Q: Which surface of this Aeromonas integrase, possibly a single domain of the protein, does the nanobody cover?

The target sequence is: MSKPSLINKRRQALQGIQAAGYFGIPELKNPRYLACFKDGRRAHLKAALAGADLEAIPLYSHHATRQSLYEQGWRSVGELDRLRARARLTPTQPKEARHA

The starting nanobody is: QWQLVESGGGLVQAGGSLRLSCTASGFTLSSYGVGWYRQTAGNEREWVASIYPLGRTLYADSVKGRFTISRDNAKNTVYLQMNSLKPEDTAVYYCTATYFDLDDDSEEEYWGQGTPVTVSS

This is the structural model for those sequences.
Amino acid sequence: MSKPSLINKRRQALQGIQAAGYFGIPELKNPRYLACFKDGRRAHLKAALAGADLEAIPLYSHHATRQSLYEQGWRSVGELDRLRARARLTPTQPKEARHA
Amino acid sequence: QWQLVESGGGLVQAGGSLRLSCTASGFTLSSYGVGWYRQTAGNEREWVASIYPLGRTLYADSVKGRFTISRDNAKNTVYLQMNSLKPEDTAVYYCTATYFDLDDDSEEEYWGQGTPVTVSS
């Protein structure tokens, strides 16, 4: 029987490799830096859903590399990401409604 | 009416240059990784170059130093500048846009119809 933490570590490592290649940020292979990047993306999406200022990136960490990766995550969020996040808030709507 | 349209192909002599354009309508290309592929008759598509949302660029060994991929988000367009063209670069060039959703592990892929490039010797 596999341990849940081992399965999660394997999934996170694969996601980090994909993200590092896709975003061009080798540091995303490190799970701690991937987490900072994802926190930045989530914070952007939360701010967008709340109608907040998207130019004001929060102070997340006093650690320069962690703050940098958070900011890169924030800046990596585009309009399609925001649209998909809004769609997830209304789970009864058909997903094909995103066409036209 | 989500579309991805290539343009800028044509006939050029070896050593010449062309600039291909890939323009999206109906969606914002800046959220996508954009790649160029090429295909000759009877062969599989060959990856040429890619640019990702944060600006990372990648090139196939066969085109490094001769081709440059770039993005103009204001025009919703990605360019492939092709310099020092060789007869071996003759192909139909396809633009593709790929979206990787890090938040739910899904991918989307769109393809253009292609623009032909002929490099004469």

A: It covers a mostly helical surface that combines exposed hydrophobic side chains, a short loop and a cluster of arginines. All structures and binding outcomes here are computed predictions, not measurements. Numbering runs sequentially along each chain, without an antibody scheme.

Q: The first trial changes binder Thr28 to Asn in CDR1. What does the threonine do?

A: It hydrogen-bonds to target Glu79. The variant scores about the same, so the start remains the working design. Asparagine only grazes Glu79, which suggests that the bond contributes little here.

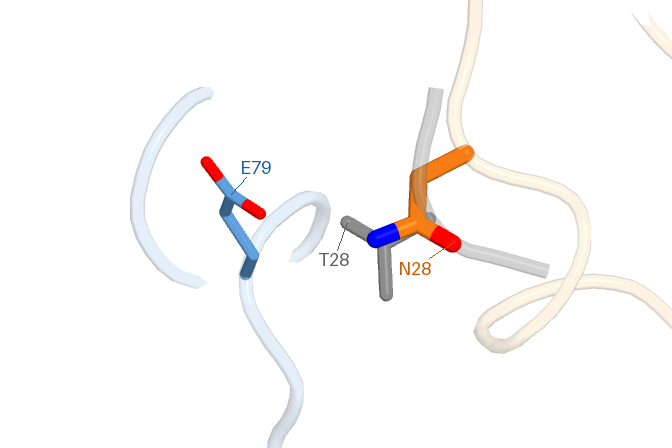
Thr28 to Asn beside target Glu79, with the old side chain gray, the new one orange and target residues blue. These views use one predicted model apiece and draw its polar contacts as dashes; only those that persist from model to model count as bonds in the text.

Q: What about Asp101 to Trp in CDR3?

A: The aspartate rests against target Arg84 and forms salt bridges with it and Arg88. The variant is predicted to bind worse and is set aside. It cannot be placed reliably, but a bulky neutral ring is probably a poor substitute for an acid between two positive charges.

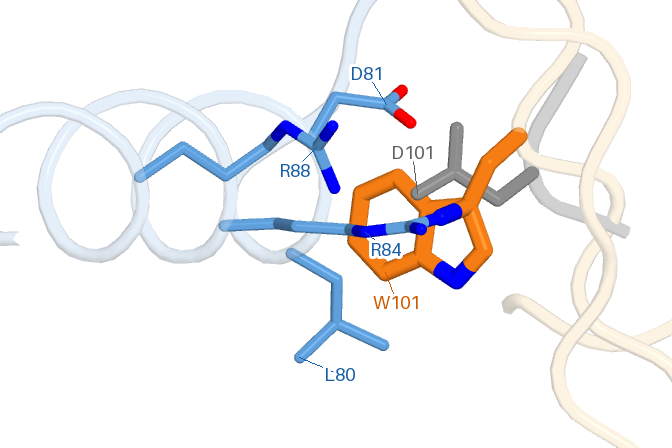
Asp101 to Trp near target Arg84 and Arg88.

Q: And binder Asp103 to Arg?

A: Asp103 pairs with target Arg41. The modelled interaction gets weaker, so aspartate stays. The new geometry is uncertain, though reversing the charge plausibly turns attraction into repulsion.

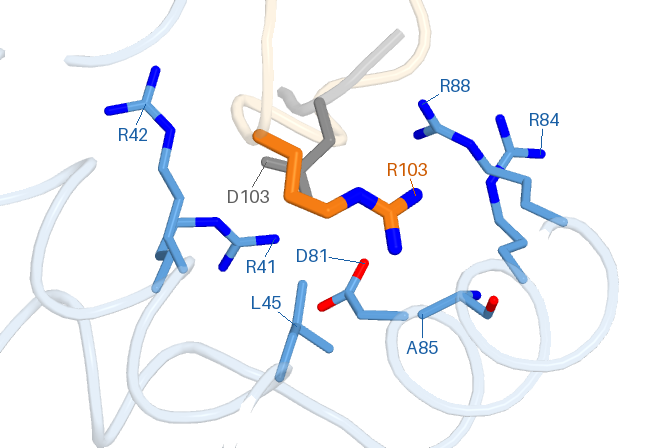
Asp103 to Arg near target Arg41, Arg42 and Arg88.

Q: What happens between those positions, with Leu102 to Asp?

A: The leucine lies against target Gln15, Phe37 and Lys38, with a backbone hydrogen bond to Gln15. This is a predicted loss and is not kept. No dependable arrangement emerges; a short, charged group presumably cannot replace leucine's nonpolar packing.

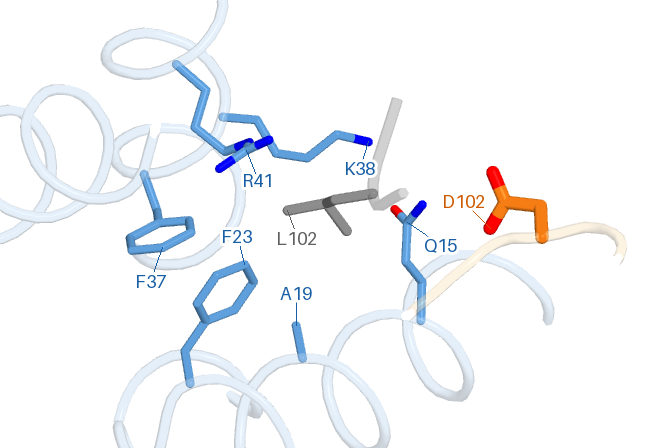
Leu102 to Asp, laid onto the earlier pose, with target Gln15, Phe37 and Lys38.

Q: How does Tyr52 to Val fare in CDR2?

A: The tyrosine contacts target Tyr22. The modelled interface improves, and Val52 enters the working design. Valine touches both Tyr22 and Phe23 of the target, so its compact hydrophobic shape may fit this setting more closely.

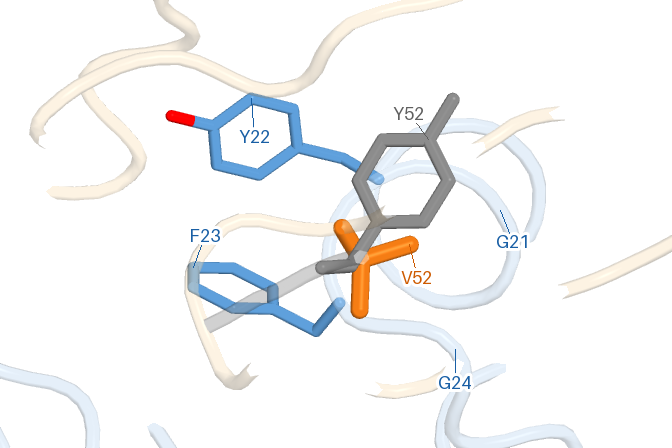
Tyr52 to Val beside target Tyr22 and Phe23.

Q: What if Tyr99 to Ile and Glu107 to Met come together in CDR3?

A: Tyr99 contacts target Leu80, Asp81 and Arg84, hydrogen-bonding to Asp81, while binder Glu107 hydrogen-bonds to target Gln18. The pair is superior by the score, and both carry forward. Ile99 touches target Leu80, and Met107 just brushes target Tyr22.

The nanobody also shifts. Its Phe27 meets target Leu80, its Tyr32 meets target Gly78, and its Thr28 gains a backbone hydrogen bond to target Glu79. Meanwhile its Arg56 leaves target Gly24, and its Phe100 loses a backbone bond to target Tyr22. Closer seating of CDR1 may explain the gain, but neither substitution can be credited alone.

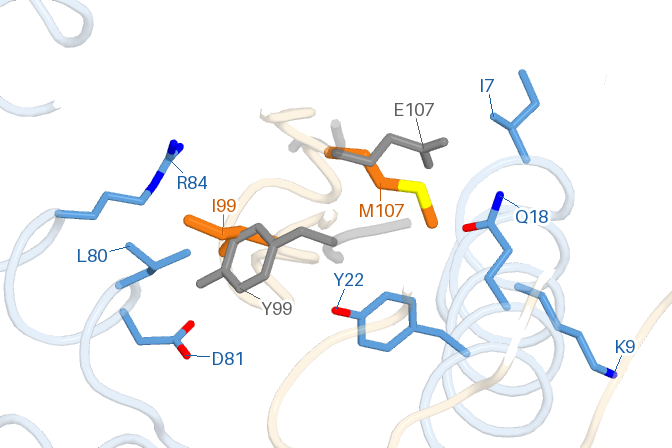
Tyr99 to Ile and Glu107 to Met, with target Gln18, Tyr22, Leu80 and Asp81.

Q: Back in CDR2, what does Leu54 to Ile do?

A: Leu54 sits against target Ile25. The modelled interface deteriorates, so leucine is retained. Isoleucine touches target Gly24 instead. Binder Trp2 gains target Leu83, but binder Thr28, Val52 and Pro53 lose interactions with target Glu79, Tyr22 and Phe23, respectively. Branching nearer the backbone may disturb the loop's fit.

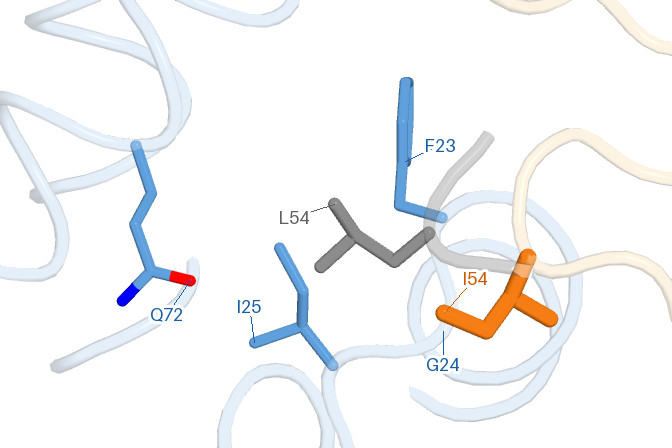
Leu54 to Ile near target Gly24 and Ile25.

Q: And Pro53 to Gly combined with Leu54 to Phe?

A: The proline contacts target Tyr22 and Phe23, and the leucine target Ile25. This variant is predicted to bind far worse and is dropped. Its placement is unresolved. Glycine could loosen the loop or phenylalanine could crowd it, and the trial does not separate the two.

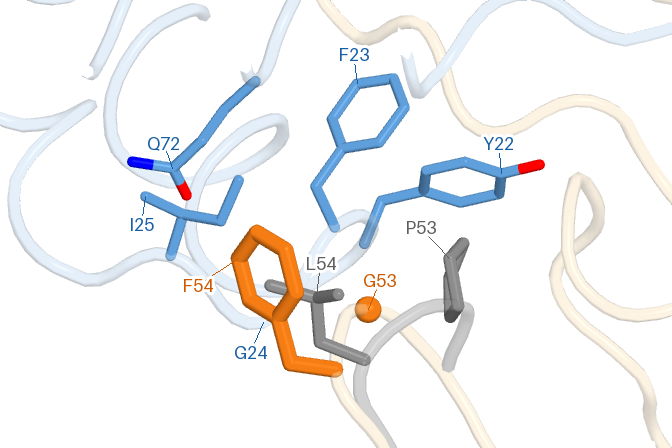
Pro53 to Gly and Leu54 to Phe, laid onto the earlier pose, with target Tyr22, Phe23 and Ile25.

Q: What comes of Gly33 to Ser in CDR1?

A: Gly33 hydrogen-bonds through its backbone to target Tyr22. The prediction is essentially unchanged, and glycine stays. Serine preserves that bond and adds contact with Tyr22, so a small side chain seems tolerated without clear benefit.

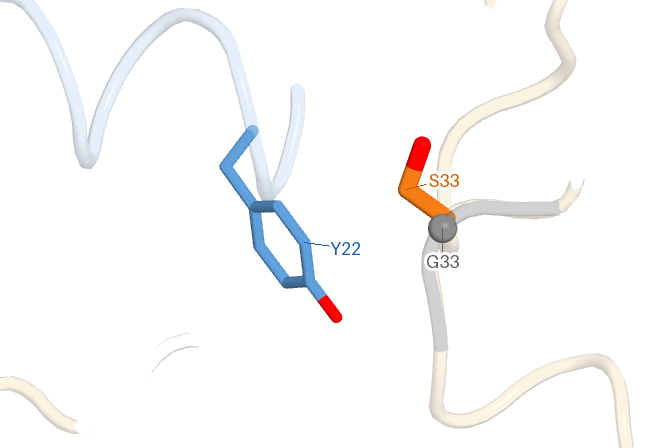
Gly33 to Ser beside target Tyr22.

Q: How about binder Ser31 to Asp?

A: The serine only skims target Tyr22, Ser76, Val77 and Gly78. The predicted loss is large, so serine remains. There is no trustworthy bound arrangement, and those light contacts do not explain the size of the effect. A charge may be costly so near the target's backbone and its Glu79.

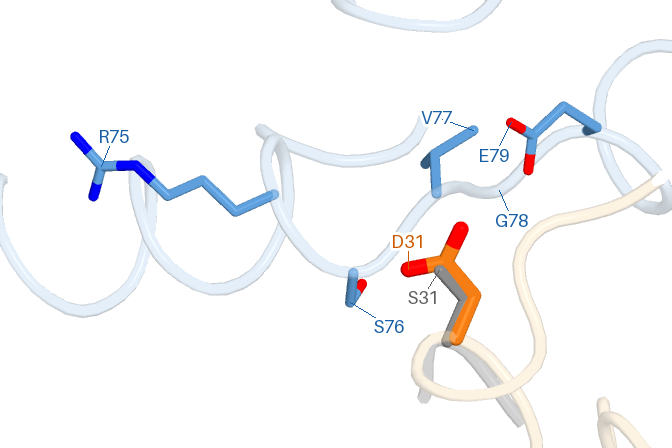
Ser31 to Asp, laid onto the earlier pose, with target Ser76, Gly78 and Glu79.

Q: And its neighbour, Tyr32 to Asp?

A: Tyr32 hydrogen-bonds to the target backbone from Gly78 through Asp81 and to the Asp81 side chain, while lying against Gly78, Leu80 and Asp81. The modelled interaction gets much weaker, and tyrosine is kept.

In a shifted pose, aspartate still touches target Gly78 and Leu80 and bonds to the backbone of Glu79 and Leu80, but it sits close to the negative Asp81. Repulsion and loss of the ring probably outweigh new contacts from binder Trp2 to target Leu83 and from binder Leu54 to target Gln72 and Arg75.

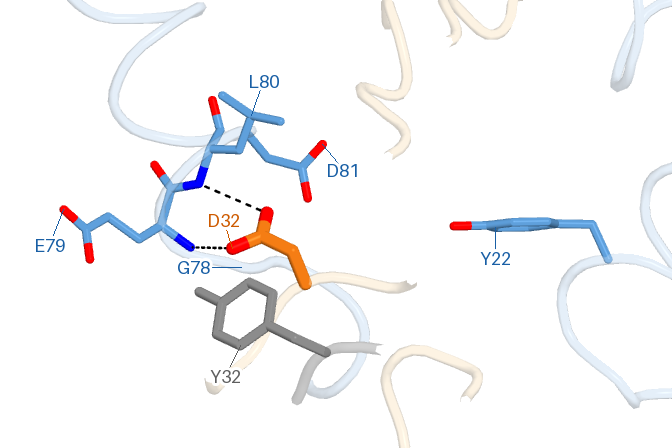
Tyr32 to Asp with target Gly78, Glu79, Leu80 and Asp81.

Q: What if Thr28 to Asn is paired with Glu108 to Tyr?

A: Thr28 now bonds to target Glu79 through both backbone and side chain, and binder Glu108 forms a salt bridge with target Arg84. The pair is inferior by the score, and neither is adopted. Asn28 scarcely reaches Glu79, while Tyr108 leans on Arg84 without pairing charges. The lost bridge is a plausible cause, although the earlier neutral result for Asn28 comes from a different background.

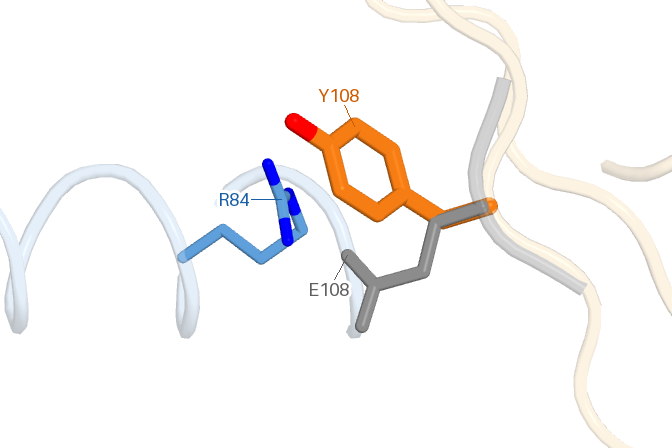
Glu108 to Tyr beside target Arg84, with the old binder laid onto the new pose.

Q: What does Val52 to Tyr do, restoring the binder's starting residue?

A: Valine contacts target Tyr22 and Phe23. The reversal is a predicted gain and joins the working design. Tyrosine touches only Tyr22, binder Leu54 moves from target Ile25 to Gly24, and binder Pro53 and Thr98 lose packing against target Phe23 and Tyr22, respectively. These contacts do not explain the gain. The preference at 52 apparently depends on context, which now includes Ile99 and Met107.

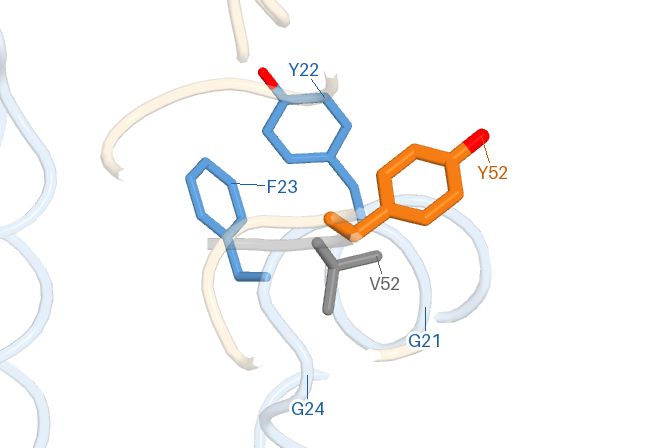
Val52 to Tyr near target Tyr22, Phe23 and Gly24.

Q: How does Leu102 to Asp behave in this background?

A: Leucine still contacts target Gln15, Phe37 and Lys38. The modelled interface again deteriorates, so leucine stays. Aspartate holds only Lys38, through packing and a backbone hydrogen bond. Binder Asp104 loses its bridges to target Arg84 and Arg88, and binder Asp105 its bond to target Gln15. New contacts from binder Trp2, Ile99 and Phe100 do not appear to compensate, suggesting that leucine anchors the acidic loop.

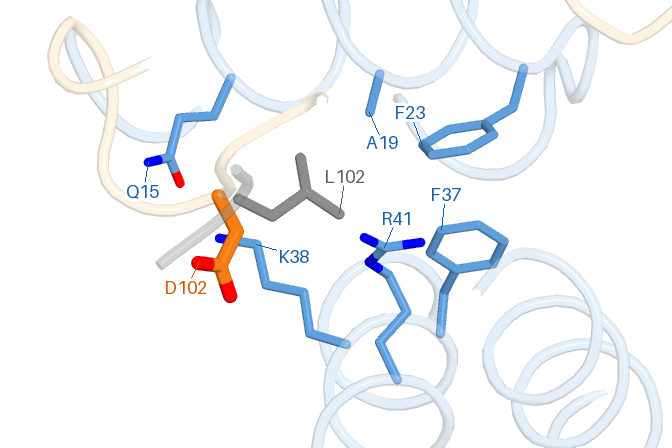
Leu102 to Asp among target Gln15, Phe37 and Lys38.

Q: And binder Ile99 to Leu?

A: Isoleucine touches target Leu80. The two designs score about level, and Ile99 remains. Leucine also reaches target Asp81 and Arg84, so covering Leu80 may matter more than extending the contact.

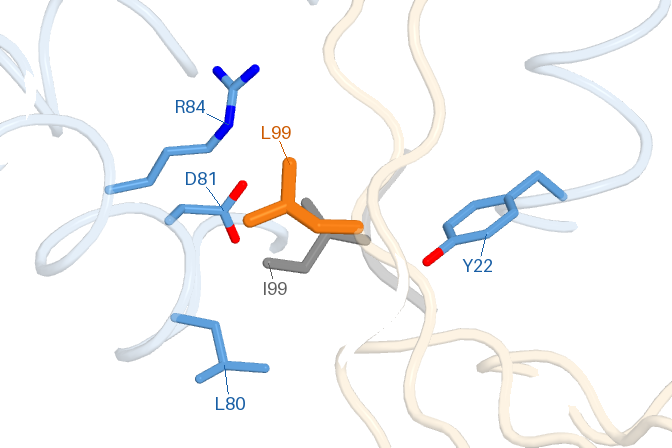
Ile99 to Leu with target Leu80, Asp81 and Arg84.

Q: What about Phe27 to Tyr in CDR1?

A: Phenylalanine rests on target Glu79 and Leu80. The variant is far inferior by the score and is discarded. Tyrosine keeps only the Leu80 contact. Its hydroxyl may be hard to accommodate, though the contacts hardly account for so large a loss.

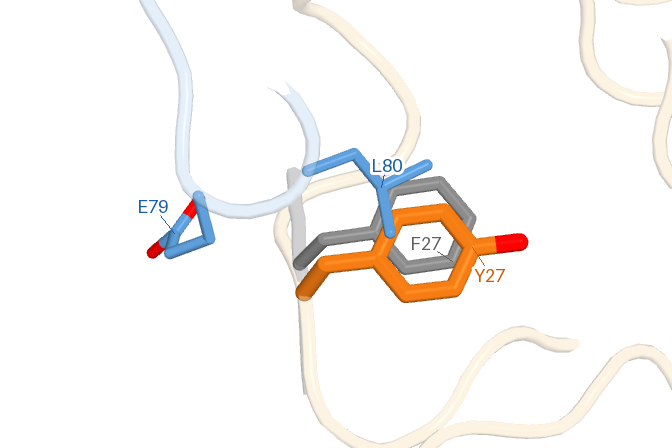
Phe27 to Tyr beside target Glu79 and Leu80.

Q: Which design ranks best overall?

A: The one carrying Tyr99 to Ile and Glu107 to Met, with tyrosine back at 52. It is predicted to bind far better than the start, with moderate confidence in the modelled interface.

Its sequence is: QWQLVESGGGLVQAGGSLRLSCTASGFTLSSYGVGWYRQTAGNEREWVASIYPLGRTLYADSVKGRFTISRDNAKNTVYLQMNSLKPEDTAVYYCTATIFDLDDDSMEEYWGQGTPVTVSS

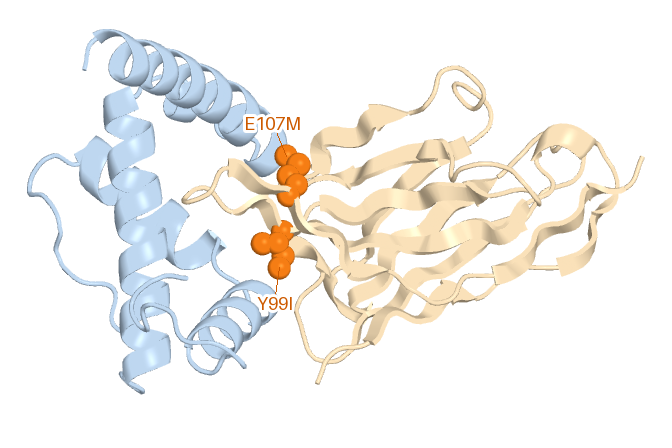
The whole final complex, target pale blue and binder pale orange, with side chains that differ from the start as orange spheres.

Q: What does this target want from a binder?

A: The predictions favor hydrophobic cover for target Leu80, from binder Phe27, Tyr32 and an aliphatic residue at 99, tested only alongside Met107. Tyr32 also supplies hydrogen bonds. Around target Tyr22 and its adjoining loop, they favor binder Pro53 and Leu54, with Phe100 contributing contact and the choice at 52 depending on context.

In CDR3 they favor leucine at 102, against target Phe37, and acids facing the target's arginines at 101 and 103, and probably at 104 and 108. They argue against removing those acids, placing aspartate at binder positions 31, 32 or 102, or adding a hydroxyl to binder Phe27.